# Designing a minibinder against Prevent-host-death protein

How does a small protein grip a surface that mixes charged, polar and oily groups? The site on our target, Prevent-host-death protein, includes a helical face rich in serine, threonine and acidic residues, followed by a loop bearing hydrophobic side chains. A binder must cover nonpolar surface without burying polar groups that have no partner. Every structure and binding outcome here is predicted by computation rather than measured.

Target sequence: MKTEARPSFKSSELSRSSADVFAEASDHPVTVTRRDGENLTLMSEREDRARNELLEIAGQLIGAATMNDGNLTRFMTDHFPWMLAFSPQDQDECARDVLNAARASFSVGQSHLALSTLTSWRETAEAIAAGLGESPVEWLEDDEPVERP

Starting binder: SENIYEIVEYILEILREAGLKKIYPVWSDDDEVWDKIYEVLEEAKNGEISLPQAFHKILMILRNL

Here is the predicted structure of the unmutated complex.
């Protein structure tokens, strides 16, 4: 079902209407049909990296499942060293989130949930390096009501 | 579509507003996005999630815009 939504272009449209093809390919993978060959896929480098990262996550899951100690967090941290910016508890949370997003992505054949989850955690690590949490957050007083419109 | 620094700065501003002053104008809006962000910030305020967990959740919400 979801694979039937991928837009398709003839190879001649790359010559005649390249801007339209590139605009679609930048948003999601597209199929390019050829008269004398198998169909090709055109995708952004961002999408290609996401697919490669998902394969690496799958390898980490297999590695963790085959180890006697079964430490998913350790295997993932070895591959994604930016996770060392987190507390041990948040490393475990990150690993669990990425595992669950990868399982969901495999189940439905879409890489976007796994990519989004991995990217958001990596950006969180970058925010920590940029100073997130260095100063205590001063929250609003509990006795002040906050109304909605 | 935004670079990482713009997203981080935006999220840090939200965290500062939630922690530094009354955020009445931010939460008076009928935008579902802001309602979800407010719920995440309440969880962090109550100690239910860590600040990095809250930041991650807010980024996930913003990616669905």
């Amino acid at each position: 079902m979801k694979t039937e939504a991928r837009p398709s272009f003839k190879s001649s449209e790359l010559s005649r209407s390249s801007a339209d093809v590139f605009a679609e390919a930048s948003d999601h993978p597209v199929t390019v049909t050829r008269r004398d060959g198998e169909n090709l896929t055109l995708m952004s480098e961002r999408e290609d990296r996401a697919r490669n990262e998902l394969l690496e996550i799958a390898g980490q899951l297999i590695g963790a499942a085959t180890m006697n100690d079964g430490n998913l967090t350790r295997f993932m941290t070895d591959h994604f060293p930016w996770m060392l910016a987190f507390s041990p508890q948040d490393q475990d949370e990150c690993a669990r989130d990425v595992l669950n997003a990868a399982r969901a992505s495999f189940s439905v054949g879409q890489s976007h949930l796994a990519l989004s989850t991995l990217t958001s955690w990596r950006e969180t690590a970058e925010a920590i390096a940029a100073g997130l949490g260095e100063s205590p957050v001063e929250w609003l007083e509990d006795d002040e009501p906050v109304e909605r419109p | 579509s935004e670079n990482i620094y713009e997203i981080v700065e935006y999220i840090l501003e939200i965290l500062r507003e939630a922690g530094l002053k009354k955020i009445y104008p931010v939460w008076s809006d009928d935008d579902e996005v802001w309602d979800k962000i407010y719920e995440v910030l309440e969880e962090a305020k109550n100690g239910e999630i860590s600040l990095p967990q809250a930041f991650h959740k807010i980024l996930m919400i913003l990616r669905n815009l």

The binder has 65 residues and three helices. At the start, helix 3 lies against the target's helical face, while helix 2 meets target W139. Each mutant is built on the best design so far and compared with it. Replacements always refer to the binder.

## 1. D35E and F55Q

Binder D35, in helix 2, has no stable contact; F55, in helix 3, rests against target T124, A127 and L132. In this mutant, the predicted interaction is greatly weakened. No reliable binding pose emerges. Polar glutamine probably suits this largely nonpolar patch poorly, though D35E may contribute.

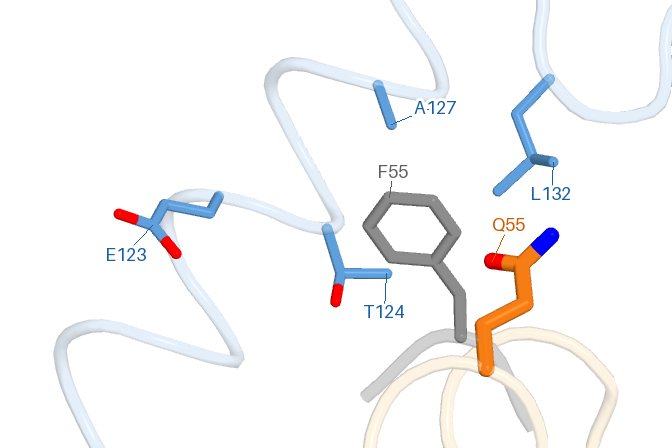
F55Q overlaid on the earlier pose, with the old side chain gray, the new one orange, and target E123, T124, A127 and L132 blue. Throughout, dashed lines are the polar contacts of just the one model drawn; the text follows the consensus of the predictions, so the two can differ.

## 2. L51S and R63N

In helix 3, binder L51 touches target L132 and V137. Binder R63 contacts target S116 and T119, hydrogen-bonds to S120 and forms a salt bridge with E123. Together, the replacements sharply weaken predicted binding. The binder cannot be placed confidently, perhaps because it gives up both hydrophobic packing and a charge pair.

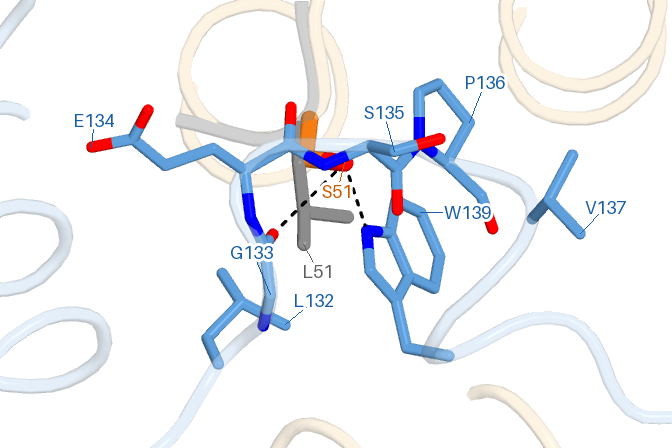
L51S near target L132, V137 and W139.

## 3. K22R and I23A

Neither of these binder loop residues holds a contact with the target. Replacing them renders the binder neither more nor less potent in the prediction. The new side chains also stay clear of the interface, which likely explains the tolerance. We keep the starting design.

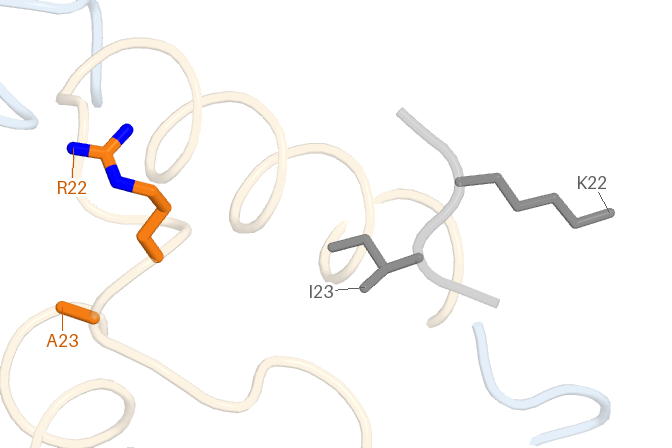
K22R and I23A, with the old binder overlaid on the new pose and no target residue nearby.

## 4. A18L and A44M

Binder A18, in helix 1, has no lasting contact, while A44, in helix 2, touches target W139. When you put in both replacements, predicted affinity rises. Binder L18 now reaches target E126 and A127, and binder M44 and N3 meet target W139, although a few contacts elsewhere lapse. The larger side chains plausibly bury more surface, but we cannot divide the credit. Both are carried forward.

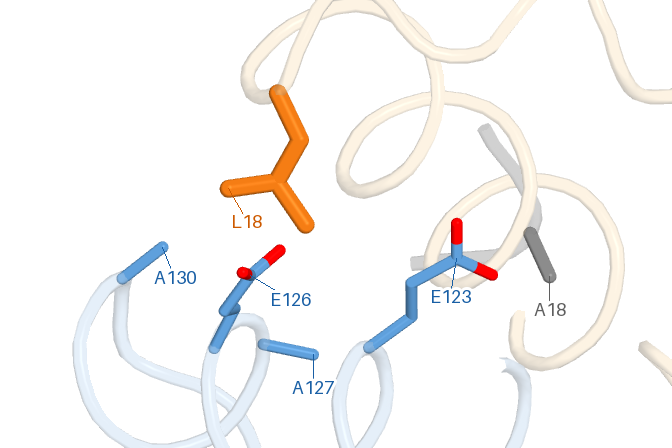
A18L near target E123, E126, A127 and A130, with the old binder overlaid on the new pose.

## 5. L51F and F55L

Binder L51 and F55 share target L132, and F55 also covers target T124 and A127. Against the best design so far, the swap is predicted to give a poorer binder. F51 touches target L132 and G133, but L55 retains only target T124. The placement of the ring seems to matter, since the overall composition is unchanged.

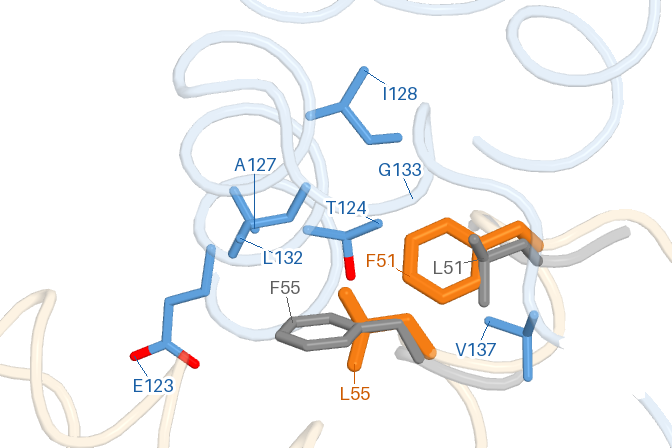
L51F and F55L beside target T124, A127, L132 and G133.

## 6. E17T, K45H and F55N

Binder E17 grazes target A130, K45 leans on target W139, and F55 covers target T124, A127 and L132. When these replacements are modeled, the complex is destabilized. T17 has no stable partner, while H45 and N55 hydrogen-bond to target W139 and T124, respectively. N55 no longer reaches target A127, so the new bonds may fail to repay lost packing.

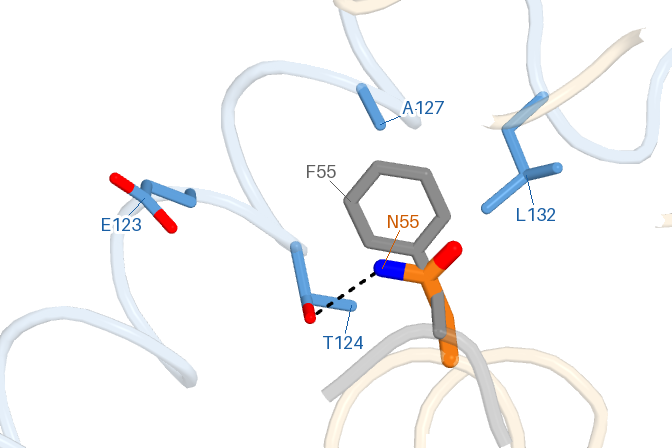
F55N beside target T124, A127 and L132.

## 7. Y24K, W34V and R63Q

Binder loop residue Y24 hydrogen-bonds to target S120 and E123. W34, in helix 2, lies against target R148 and P149, and R63 touches target S116 and pairs with E123. In this mutant, the computed interaction is weakened. K24 and V34 lose hold of the target, and neutral Q63 only brushes it. Any of these losses could be responsible.

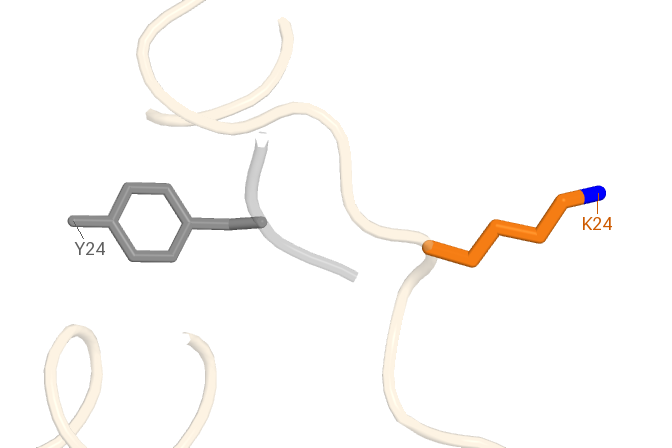
Y24K, with the old binder overlaid on the new pose and no target residue close enough to draw.

## 8. Y24V and L51I

Binder Y24 hydrogen-bonds to target S120 and E123, and L51 meets target L132. This pair of replacements weakens predicted binding. I51 still touches target L132, whereas V24 has no stable contact. Losing the tyrosine's reach and hydroxyl is a reasonable explanation, though isoleucine's different branching may also matter.

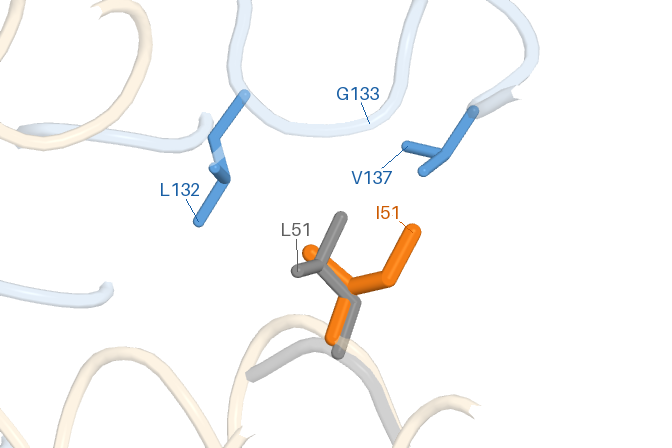
L51I beside target L132, G133 and V137.

## 9. N3G, F55Y and M60L

Binder N3 hydrogen-bonds to the backbone of target E138 and touches W139 and L140. F55 covers target T124, A127 and L132, and M60 spans target S116, T117 and S120. The replacements are expected to render the binder less potent. G3 makes only glancing contact, L60 misses target T117, and binder E6 comes near the like-charged target E138. Y55 keeps the same partners, so the cost may lie elsewhere.

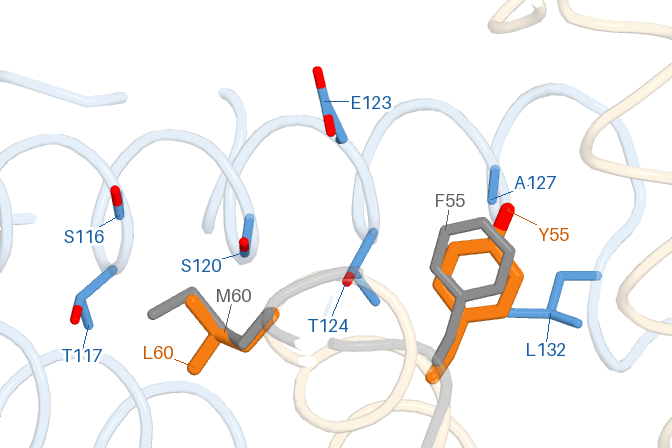
F55Y and M60L along target S116, T117, S120, T124, A127 and L132.

## 10. I7V and I14Y

In helix 1, binder I7 contacts target V137 and W139, and I14 contacts target A127. When you make both replacements, predicted affinity holds about level. V7 keeps only target W139, and Y14 meets target A130 instead of A127. These modest changes may offset each other. The pair is not adopted here.

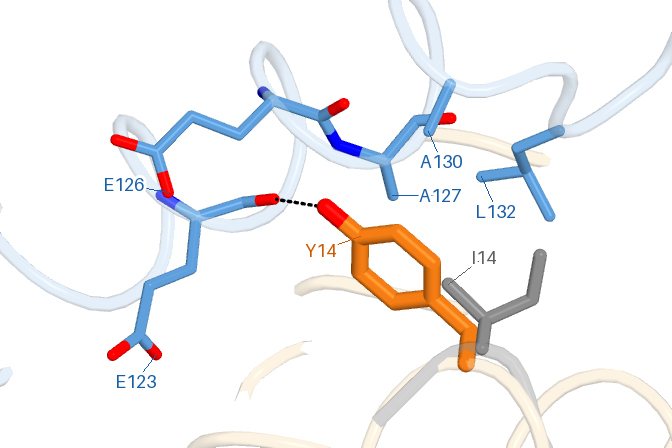
I14Y near target A127, A130 and L132.

## 11. L20E and P52K

Binder loop residue L20 lies against target E123, and P52, early in helix 3, against target D90 and I128. Compared with the best design so far, this mutant is predicted to be a much poorer binder. With no dependable pose, we can only suggest causes: E20 may repel target E123, and lysine may not fit where compact proline sits.

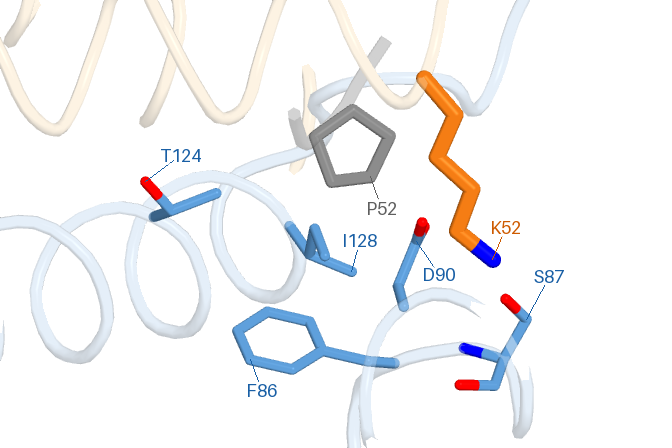
P52K overlaid on the earlier pose, near target F86, D90 and I128.

## 12. Y10R and P52K

Binder Y10, in helix 1, touches target L132 and hydrogen-bonds to the backbone of G131 and G133. P52 meets target D90 and I128. When the pair is modeled, the complex is strongly destabilized, and its arrangement is uncertain. Two large losses now share P52K, which casts suspicion on it, although it is never tested alone.

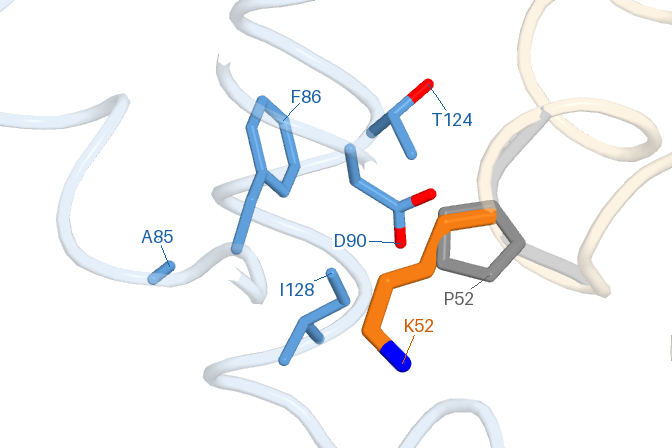
P52K near target F86, D90, T124 and I128.

## 13. I7L and L51N

Binder I7 touches target V137 and W139, and L51 touches target L132. In this mutant, the predicted interaction is much weaker. L7 keeps only target V137, N51 merely skims target G133, and binder N3 loses target W139. Poorer coverage of the target's hydrophobic loop residues is the likely cost.

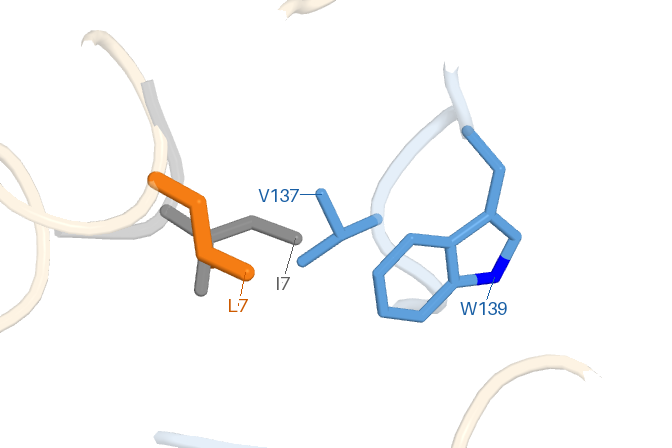
I7L beside target V137 and W139.

## 14. L51M and R63Q

Binder L51 rests on target L132, while R63 touches target S116 and pairs with E123. These replacements greatly weaken computed binding, leaving no trustworthy pose. Glutamine cannot form the salt bridge, and flexible methionine may fit less well than leucine. As in mutant 2, the two effects cannot be separated.

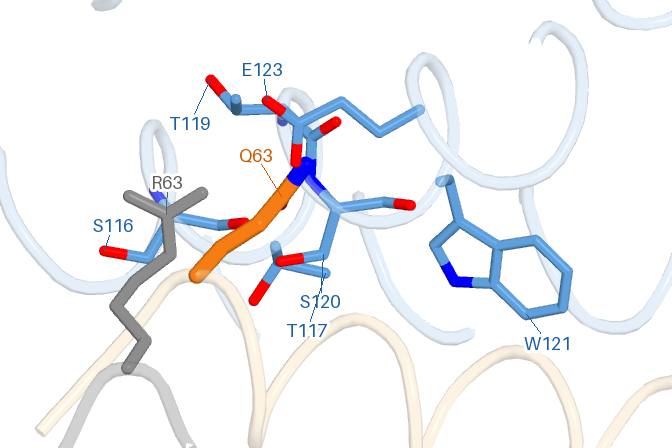
R63Q overlaid on the earlier pose, near target S116, S120 and E123.

## 15. L41F and K45Q

In helix 2, binder L41 grazes target W139, and K45 lies against it. The replacements render the binder less potent in the model. Neither new residue holds a contact, and binder N3 and I7 lose packing against the target's loop. A disturbed fit around target W139 could explain this.

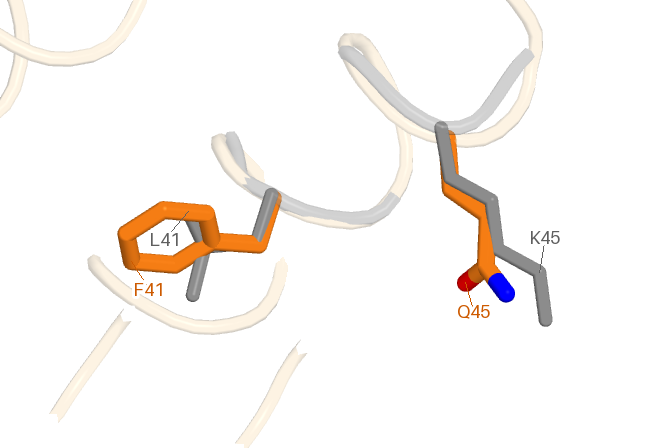
L41F and K45Q, with the old binder overlaid on the new pose and no target residue within drawing range.

## 16. E2M, I7V and I14Y

Near the binder's N-terminus, E2 brushes target L140. I7 contacts target V137 and W139, and I14 contacts target A127. When you put in all three replacements, predicted affinity rises.

Binder M2 settles against target V137 and makes backbone-to-backbone hydrogen bonds with E138 and L140. V7 keeps target W139. Y14 covers target A127, A130, G131 and L132, hydrogen-bonding to the backbone of the last two. Mutant 10 differs only in lacking E2M, so that replacement makes the difference in this background. Methionine may help the terminus lie along the target's acidic loop, where glutamate could be repelled. All three are carried forward.

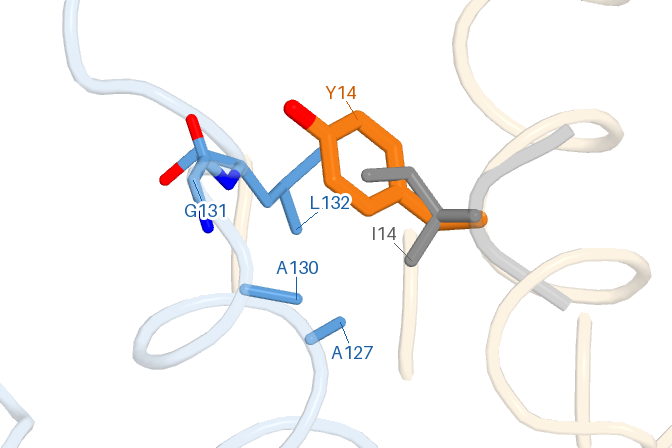
I14Y beside target A127, A130, G131 and L132.

## 17. M2E and M44L

Binder M2 touches target V137 and pairs with the backbone of E138 and L140, while M44 meets target W139. Against the best design so far, the replacements are predicted to leave a poorer binder. L44 still contacts target W139, but E2 disengages, and binder S1 and I4 lose their packing. This supports a role for M2 in holding the terminus, without clearing M44L.

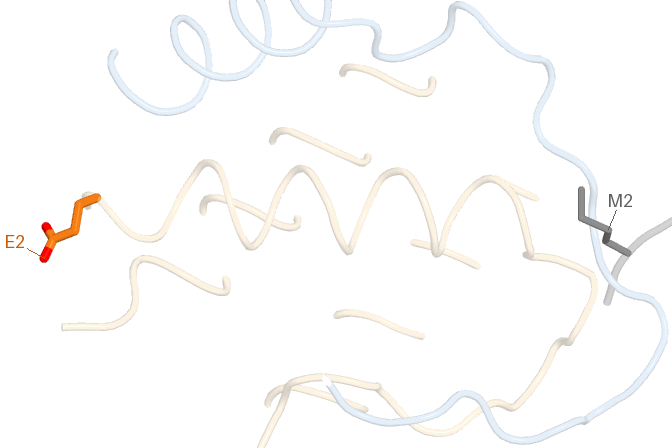
M2E, with the old binder overlaid on the new pose and no target residue near enough to show.

## What this target wants from a binder

The best design overall is mutant 16, carrying E2M, I7V, I14Y, A18L and A44M. It is predicted to bind far better than the start, with a confidently modeled interface.

Final binder: SMNIYEVVEYILEYLRELGLKKIYPVWSDDDEVWDKIYEVLEEMKNGEISLPQAFHKILMILRNL

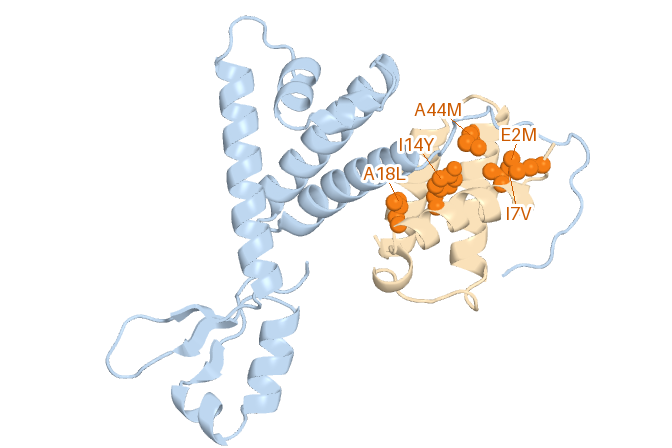
The final complex, with the target pale blue, the binder pale orange and side chains that differ from the start as orange spheres.

In binder helix 3, the predictions favor leucine at 51 and phenylalanine at 55 around target L132, compact proline at 52 against target I128, and positively charged arginine at 63 opposite target E123. Binder H56 and M60 also line the helical face. Nearby, they favor keeping nonpolar L20 and hydrogen-bonding Y24 in the binder's loop.

The predicted gains come from extending this interface. The favored binder has methionine at 2 against target V137, tyrosines at 10 and 14 that both pack and bond to the target's backbone, and leucine at 18 against target E126 and A127. Binder V7, M44 and the long side chain of K45 gather around target W139.

The predictions argue against polar residues at binder positions 51 and 55, acidic ones at 2 and 20, lysine at 52, and loss of charge at 63. Even mutants with hydrophobic substitutes at 51 or 55 fare worse, suggesting that shape matters too. Because every mutant combines replacements, most of these preferences remain inferences about individual positions.